# Minibinder edits against a DUF123 domain-containing protein

The target was a DUF123 domain-containing protein from Bacillaceae.

Target sequence: MTAEISQNHTLYTIYLDLKHNSTVSVGRLGTFFFEKGTYIYVGSAKKNIKARVNRHRKLEKPKRWHIDYLRQYGEVTKIITYEHTDGESALAEKIRKKTGGINPVKGFGSSDCKCFSHLIFSPCQ

Starting binder: MPEGLTGEEKAIYLIAQENARKLVEESRRYSGNSMTPEELARHYRWALANEFLKGLLERKRRKQ

Backbone model:
Amino acid sequence: MTAEISQNHTLYTIYLDLKHNSTVSVGRLGTFFFEKGTYIYVGSAKKNIKARVNRHRKLEKPKRWHIDYLRQYGEVTKIITYEHTDGESALAEKIRKKTGGINPVKGFGSSDCKCFSHLIFSPCQ
Amino acid sequence: MPEGLTGEEKAIYLIAQENARKLVEESRRYSGNSMTPEELARHYRWALANEFLKGLLERKRRKQ
């Protein structure tokens, strides 16, 4: 597991590797089939980003974010934090383009359609 | 269309196709038209599979 964490950052990515195809109920979003592969979740924390990303590594916890529902089906392989930039959406789109990925679940990681959280499925490796 | 679907399952699949098309178009717009044809095709396959699954699950629930 690779981690590049700075406590003064406000954006982060969590790389989650699913070794098996899984059907996962993601809170109120619904039930989805997730192909095995690499998933990248983009989120933000105004404060205590180290605590936030460490929470995402834990399996046993109350589910608060959409990623918590998917977390149980895979392994966290990478965590990177980022200093302030154009925000979650810009970072997520940059990563999607670089990896050639898709956004499989609309609204993943956000309570509204503004989509603060973005989940990317990488087609390769 | 998969082989062996019942009439009802065929109807569910057709609805799934339309819903998947709408979802992929929305994703394309969100990306600022930056998705390649391969990425769009991949997203459609993902969306179609999941919209079909959703329809089948809803049908099963109603039969309960």
């Amino acid at each position: 597991m690779t981690a590049e964490i700075s406590q003064n950052h406000t954006l982060y990515t969590i790389y989650l590797d699913l070794k098996h195809n899984s059907t996962v109920s993601v809170g109120r979003l619904g039930t989805f089939f997730f192909e095995k592969g690499t998933y990248i979740y983009v989120g933000s924390a105004k404060k205590n980003i180290k605590a936030r990303v460490n929470r995402h590594r834990k399996l046993e916890k109350p589910k608060r974010w959409h990623i918590d529902y998917l977390r149980q089906y895979g392994e966290v392989t990478k965590i990177i934090t980022y200093e302030h930039t154009d925000g979650e959406s810009a970072l997520a789109e940059k990563i999607r383009k670089k990896t050639g990925g898709i956004n499989p679940v609309k609204g993943f990681g956000s309570s509204d359609c503004k989509c603060f959280s973005h989940l990317i499925f990488s087609p390769c490796q | 269309m998969p082989e062996g679907l019942t009439g009802e399952e065929k109807a569910i699949y057709l609805i799934a196709q339309e819903n998947a098309r709408k979802l992929v178009e929305e994703s394309r717009r969100y990306s600022g038209n930056s998705m390649t044809p391969e990425e769009l095709a991949r997203h459609y396959r993902w969306a179609l599979a999941n919209e079909f699954l959703k329809g089948l699950l809803e049908r099963k629930r109603r039969k309960q």

All structures and binding outcomes here were computed, not measured.

## Round 1: E26S/R42E

Owing to E26S/R42E, the predicted complex weakened greatly, and the starting design remained the incumbent. Binder Glu26 on helix 1 had formed a salt bridge with target Lys106, while Arg42 on helix 2 had hydrogen-bonded to the target's Gly100 backbone and rested against Pro123. The variant could not be placed reliably, so its contacts and each edit's share of the loss were unknown.

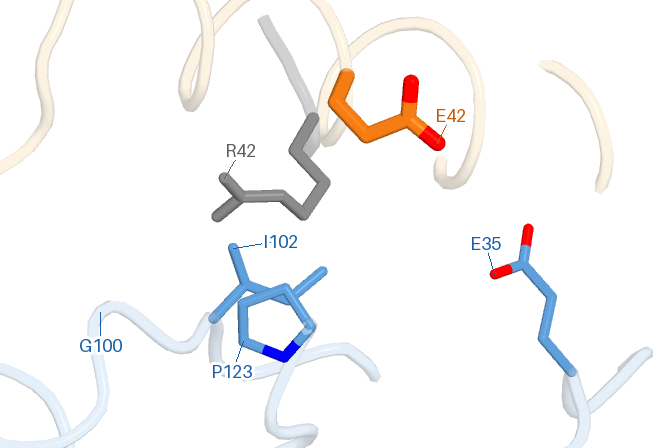
R42E laid onto the earlier design's pose, with the old side chain gray, the new one orange, and target Glu35, Gly100, Ile102 and Pro123 blue. Each close-up shows one of several predicted models, with close polar atoms joined by dashes; only those that persist from model to model count as bonds in the text.

## Round 2: S34Y

In this binder, S34Y reduced predicted binding and was dropped. Ser34, in the binder's loop, had hydrogen-bonded to target Glu93 and Arg96, whereas tyrosine only grazed Arg96 and Lys97. A small hydroxyl side chain probably suited this charged helix surface better than a bulky ring.

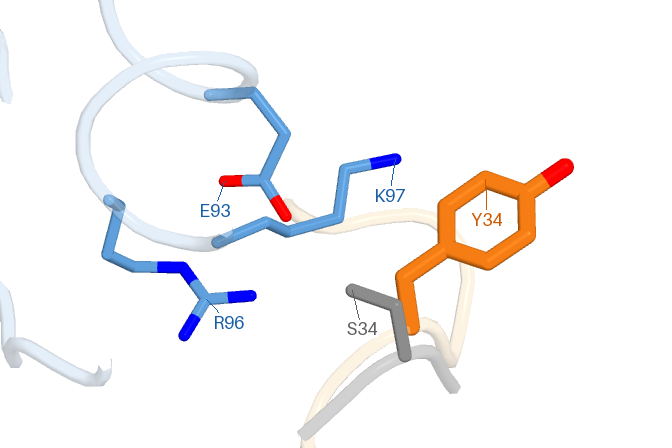
S34Y beside target Glu93, Arg96 and Lys97.

## Round 3: W46Y

Against the incumbent, W46Y was predicted to bind better, and it was carried forward. On binder helix 2, tyrosine kept tryptophan's packing against target Phe34, Glu35, Ile102, Pro104 and Phe121. It traded a hydrogen bond to the Pro104 backbone for bonds to the target's Glu35 backbone and Tyr39, and binder Arg45 gained a salt bridge with Glu35. The smaller ring may have fitted this largely hydrophobic site more easily.

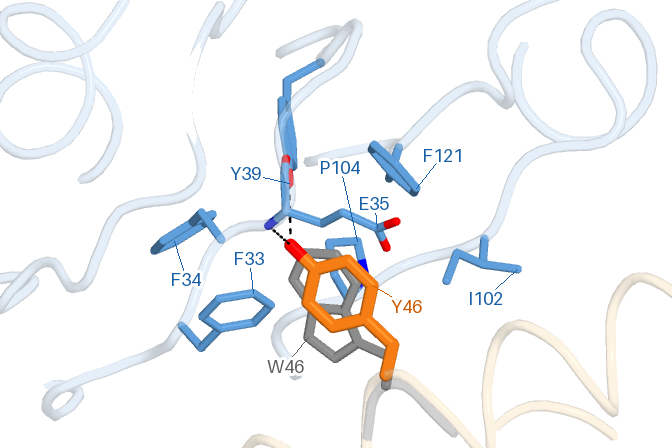
W46Y among target Phe33, Phe34, Glu35, Tyr39, Ile102, Pro104 and Phe121.

## Round 4: A49R

Introduced into the binder, A49R improved the predicted affinity and joined the incumbent. Ala49 on helix 2 had scarcely reached target Phe33, but arginine lay against it. Its long aliphatic stem and flat guanidinium group both suit an aromatic surface, which plausibly explained the gain.

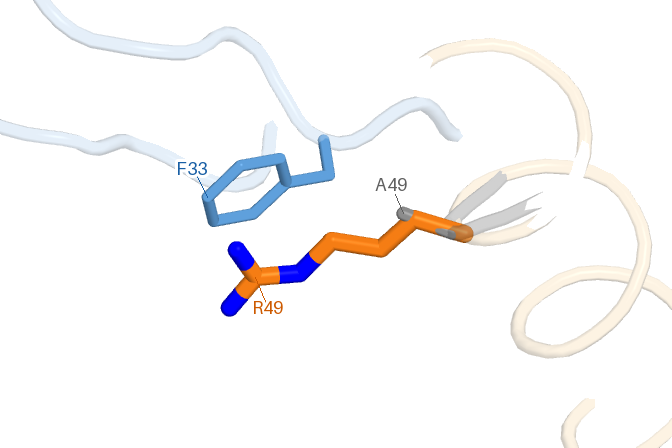
A49R beside target Phe33.

## Round 5: L53W

With L53W, the modelled complex weakened, so leucine stayed. Binder Leu53 on helix 2 had contacted target Phe32 and Phe33, and tryptophan extended that reach to Thr23 and Thr31. Binder Lys54 gained packing against Phe32, but Asn50 lost its own, and Leu57 left target Thr31. The large indole may have disturbed its neighbors' fit along the strand.

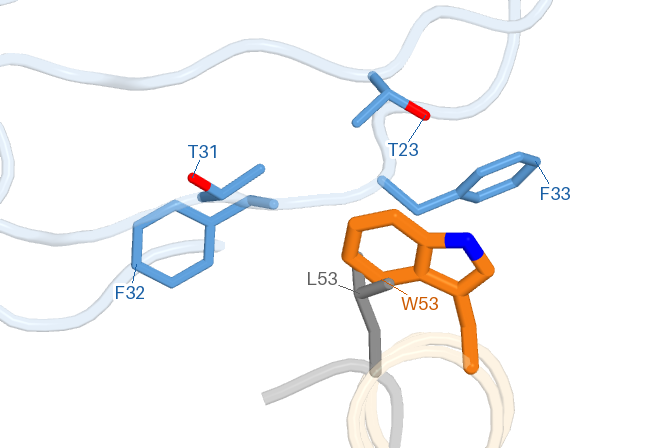
L53W with target Thr23, Thr31, Phe32 and Phe33.

## Round 6: E39L/L57S

The helix 2 pair E39L/L57S reduced computed binding and was set aside. Binder Leu39 still met target Gly100 but lacked glutamate's salt bridge with Arg96, and Ser57 gave up leucine's contact with target Thr31. Binder Arg42 and His43 also lost contacts, while Ser31, Ser34 and Lys54 gained some. Either the missing charge or the shortened side chain could have been responsible.

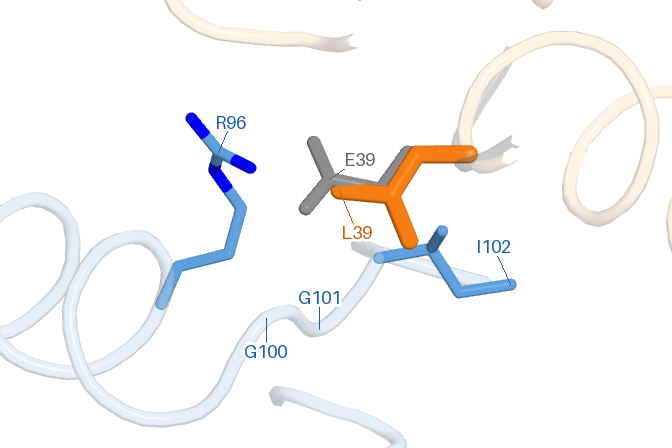
E39L near target Arg96, Gly100, Gly101 and Ile102.

## Round 7: R42L/H43M

Compared with the incumbent, R42L/H43M was better in prediction, and both helix 2 edits were kept. Binder Leu42 replaced a hydrogen bond to the target's Gly100 backbone with packing against Ile102, Phe121 and Pro123. Met43 retained histidine's contacts with target Ile102 and Phe116 but not its bond to the Asn103 backbone. Nonpolar chemistry seemed to suit this patch, although this round alone could not credit either edit.

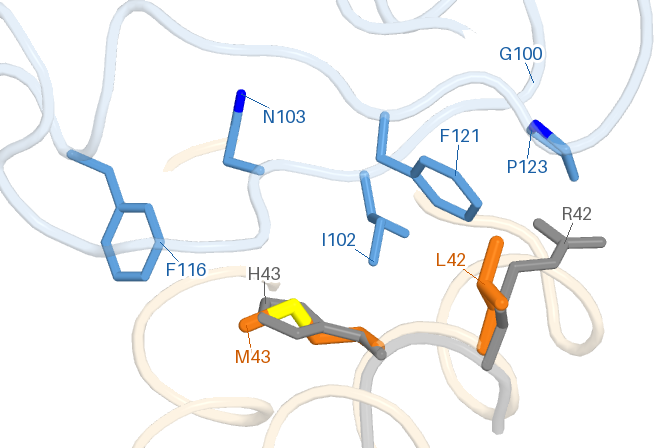
R42L/H43M with target Gly100, Ile102, Asn103, Phe116, Phe121 and Pro123.

## Round 8: Y30A/E39K

Introduced together, Y30A/E39K roughly conserved the predicted affinity, and the incumbent stood. Tyr30 on binder helix 1 had covered target Glu93, Cys115 and Phe116, while alanine only brushed Glu93 and Phe116. Binder Lys39 lost the salt bridge with target Arg96 but hydrogen-bonded to the Gly100 backbone, and binder Leu42 slipped off Phe121. Neither the ring nor the salt bridge appeared indispensable, though one edit might have offset the other.

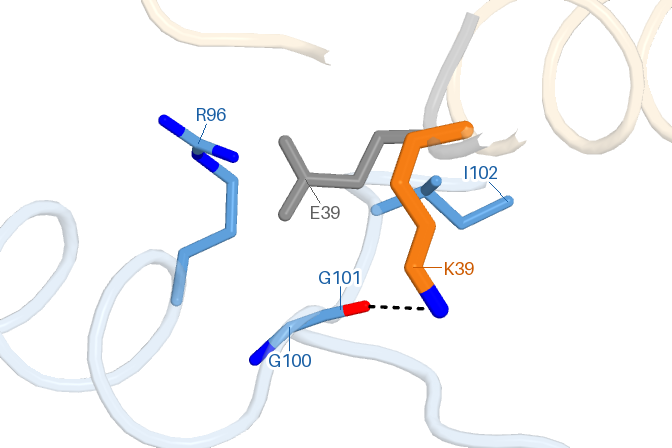
E39K near target Arg96, Gly100, Gly101 and Ile102.

## Round 9: M43H/R49A

Owing to M43H/R49A, the predicted complex weakened, and neither reversion was kept. Binder His43 regained its bond to the target's Asn103 backbone, and binder Leu23 picked up Phe116, but Ala49 again fell almost out of reach of target Phe33. The loss agreed with the earlier benefit of Arg49, without isolating any cost of histidine.

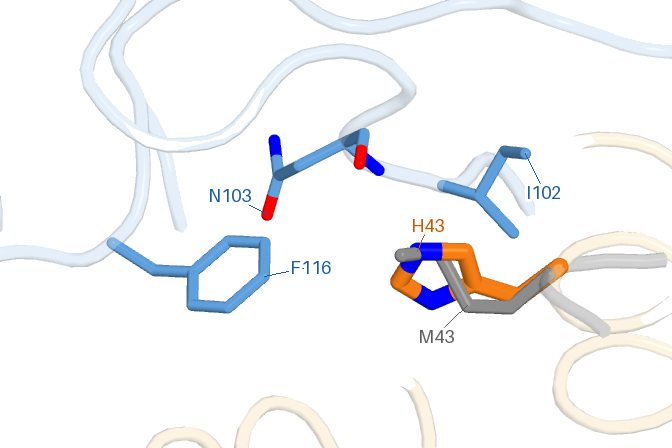
M43H with target Ile102, Asn103 and Phe116.

## Round 10: L42R

In this binder, L42R left predicted binding about the same, and Leu42 stayed. Arginine touched target Ile102 and Pro123 and exchanged Phe121 packing for the Gly100 backbone bond, while binder Met43 gained contact with target Asn103. Since either residue served at position 42, the gain in round 7 probably came mainly from H43M.

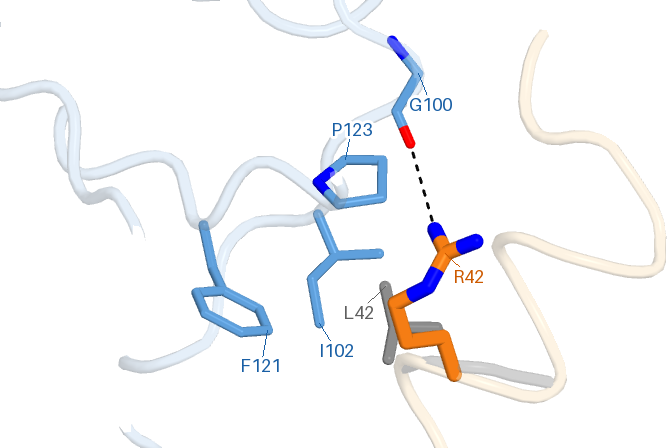
L42R with target Gly100, Ile102, Phe121 and Pro123.

## Round 11: Y30F/L53V

Set against the incumbent, Y30F/L53V was predicted to bind worse and was discarded. Binder Phe30 kept target Phe116 but lost Glu93 and Cys115, and Val53 kept target Phe33 but lost Phe32. The binder's Leu23, Met43 and Leu57 also shed contacts, although Ser34 and Lys54 added some. The earlier tolerance of Ala30 cast suspicion on the shorter valine, but neither edit was tested alone.

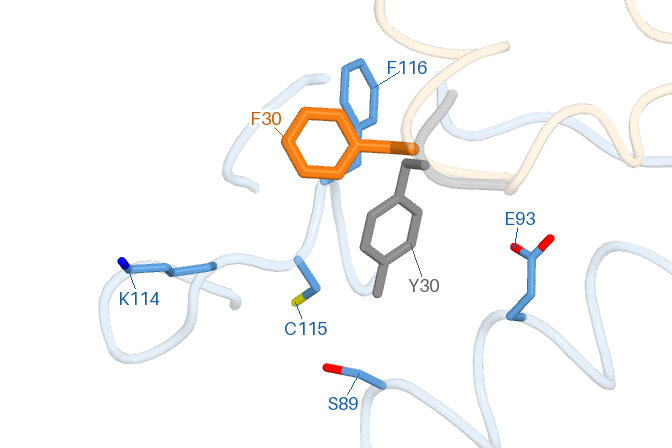
Y30F with target Ser89, Glu93, Lys114, Cys115 and Phe116.

## Round 12: L23I/E39I

Introduced into the binder, L23I/E39I compromised the expected affinity and was not retained. On helix 1, Ile23 lost leucine's contact with target Lys106. Binder Ile39 stayed against target Gly100 without the Arg96 salt bridge, while binder Ser31 and Ser34 reached target Glu93 and Lys97, respectively. The resemblance to round 6 suggested a cost for hydrophobic residues at position 39, though Ile23 may have contributed.

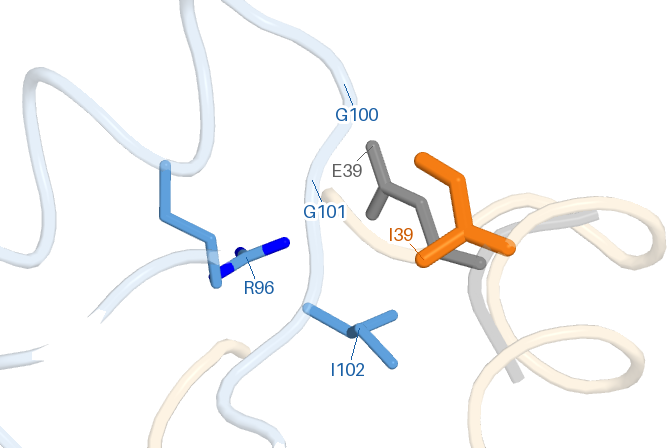
E39I near target Arg96, Gly100, Gly101 and Ile102.

## Round 13: E26Y/M35Y

With E26Y/M35Y, the computed complex weakened, leaving the incumbent in place. Binder Tyr26 lay against target Lys106 and Phe116 but could not reproduce glutamate's salt bridge. In the binder's loop, Tyr35 leaned on target Arg96, which methionine had only skimmed. Binder Leu23 lost target Lys106, and Met43 lost target Phe116. The missing charge pair was a plausible cause, but the loop edit could not be excluded.

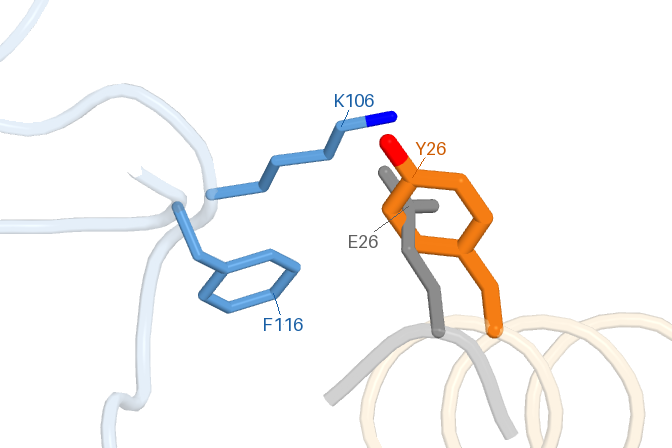
E26Y beside target Lys106 and Phe116.

## Round 14: Y46M

In this binder, Y46M made little difference to predicted binding, and Tyr46 was retained. Methionine contacted only target Glu35 and Phe121, giving up tyrosine's hydrogen bonds and its packing against Ile102 and Pro104. The contacts did not explain this tolerance. It hinted that round 3 owed more to removing tryptophan's bulk than to adding hydrogen bonds.

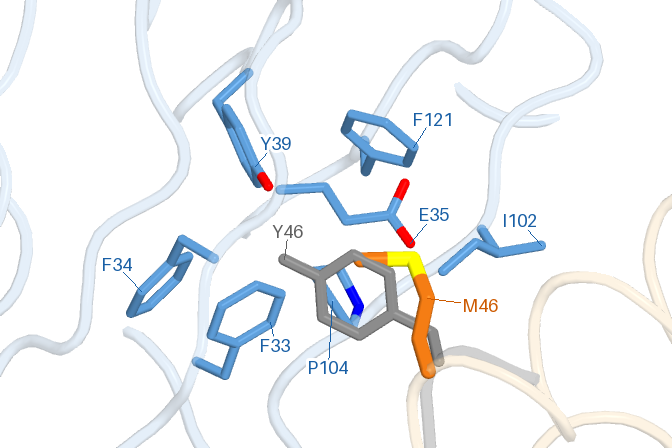
Y46M among target Phe33, Phe34, Glu35, Tyr39, Ile102, Pro104 and Phe121.

## Round 15: L42R/Y46F

Relative to the incumbent, L42R/Y46F was about equivalent in prediction and was not adopted. Binder Arg42 covered the same target residues as leucine. Phe46 sat against target Phe33, Phe34, Ile102, Pro104 and Phe121 without hydrogen bonds, while binder Leu53 lost Phe33. Again, a hydrophobic side chain smaller than tryptophan seemed sufficient at position 46.

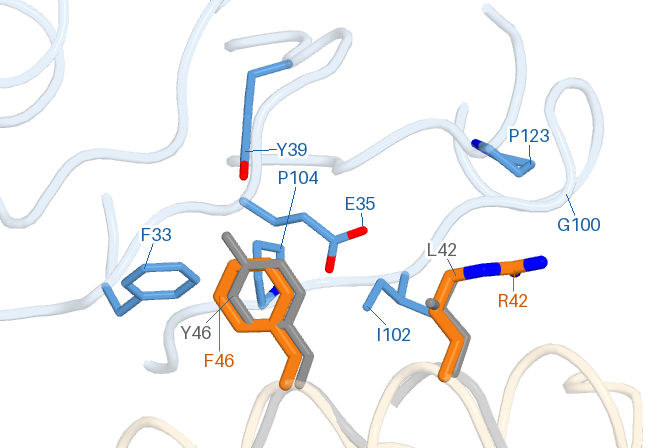
L42R/Y46F with target Phe33, Glu35, Tyr39, Gly100, Ile102, Pro104 and Pro123.

## Round 16: S27I

Introduced into binder helix 1, S27I largely conserved the modelled affinity, so serine stayed. Isoleucine kept the contact with target Phe116 and added Asn103. Binder Met43 also reached Asn103, while Leu23 lost target Lys106. These gains and losses may have balanced.

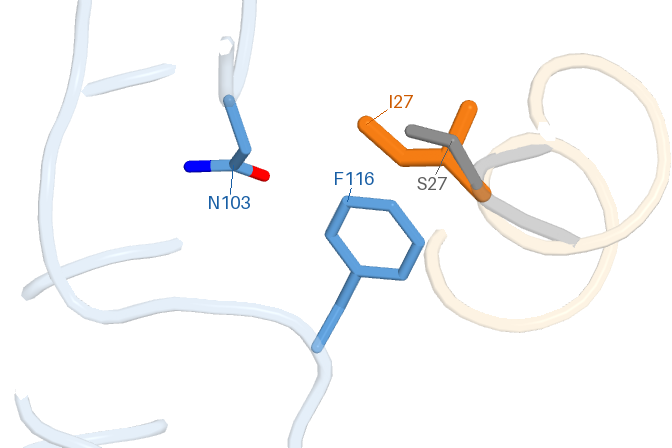
S27I beside target Asn103 and Phe116.

## Round 17: E39Y

Owing to E39Y, the predicted complex weakened, and glutamate was kept. The binder's new tyrosine lay against target Arg96, Gly101 and Ile102, replacing the Arg96 salt bridge and Gly100 packing. Added contacts from binder Ser31 and Met43 did not compensate. Alongside the leucine, isoleucine and lysine variants, this suggested that the position preferred a flexible, charged side chain able to bond with the target.

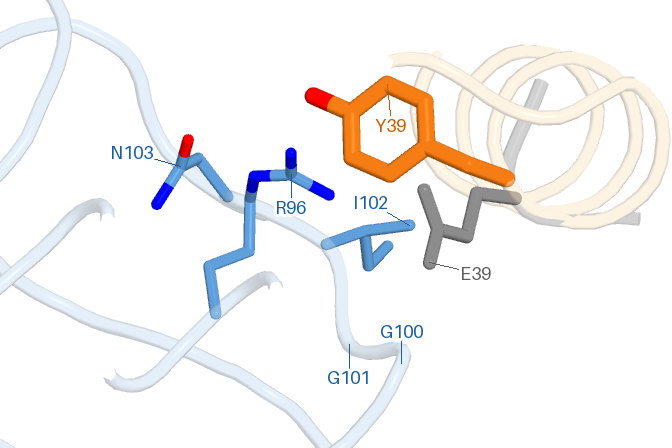
E39Y near target Arg96, Gly100, Gly101, Ile102 and Asn103.

## Round 18: L57I

In this binder, L57I did not appreciably alter predicted binding, and the incumbent stood. Both isomers, late in helix 2, rested against target Thr31, so this peripheral contact seemed indifferent to where the side chain branched.

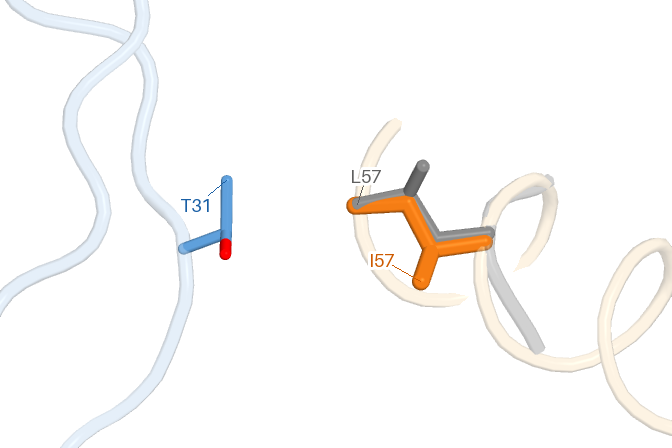
L57I beside target Thr31.

## R42L/H43M/W46Y/A49R and the target's preferences

The best design overall was the incumbent from round 7, carrying R42L/H43M/W46Y/A49R. It had a confidently modelled interface and was predicted to bind far better than the start.

Final binder: MPEGLTGEEKAIYLIAQENARKLVEESRRYSGNSMTPEELALMYRYALRNEFLKGLLERKRRKQ

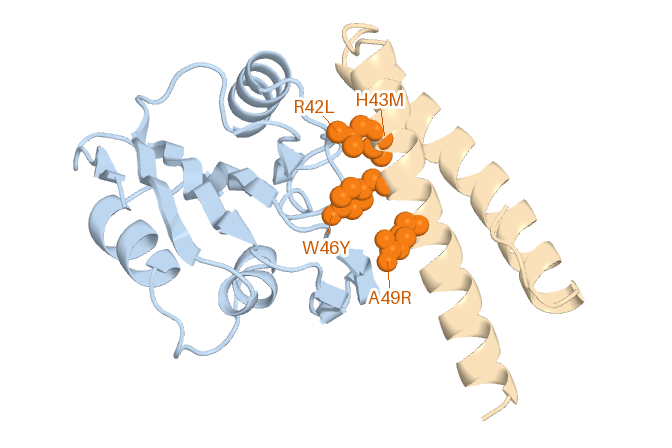
The whole final complex, with the target pale blue, the binder pale orange and side chains differing from the start as orange spheres.

The predictions favored a helix 2 that laid moderately sized hydrophobic side chains over target Ile102, Pro104, Phe116 and Phe121. That meant methionine at binder position 43 and tyrosine, methionine or phenylalanine at 46, with either leucine or arginine at 42. Along the target strand from Thr31 to Phe33, they favored arginine over alanine at binder position 49, leucine at 53, and leucine or isoleucine at 57. Binder Asn50 bonded to the target's Phe33 backbone and Arg45 paired with target Glu35, but neither was varied.

Around this core, the favored binders kept polar partners for the target's charges: Glu26 for Lys106, and a small Ser34 and a charged Glu39 for Arg96. Lysine at binder position 39 was tolerated alongside Y30A.

The predictions argued against tryptophan at binder positions 46 and 53 and tyrosine at 34 and 39. On the less certain evidence of paired edits, they also discouraged replacing Glu26, placing an aliphatic residue at 39 or an acid at 42, and shortening 53 or 57. A larger side chain that touched more of the target did not reliably improve predicted binding.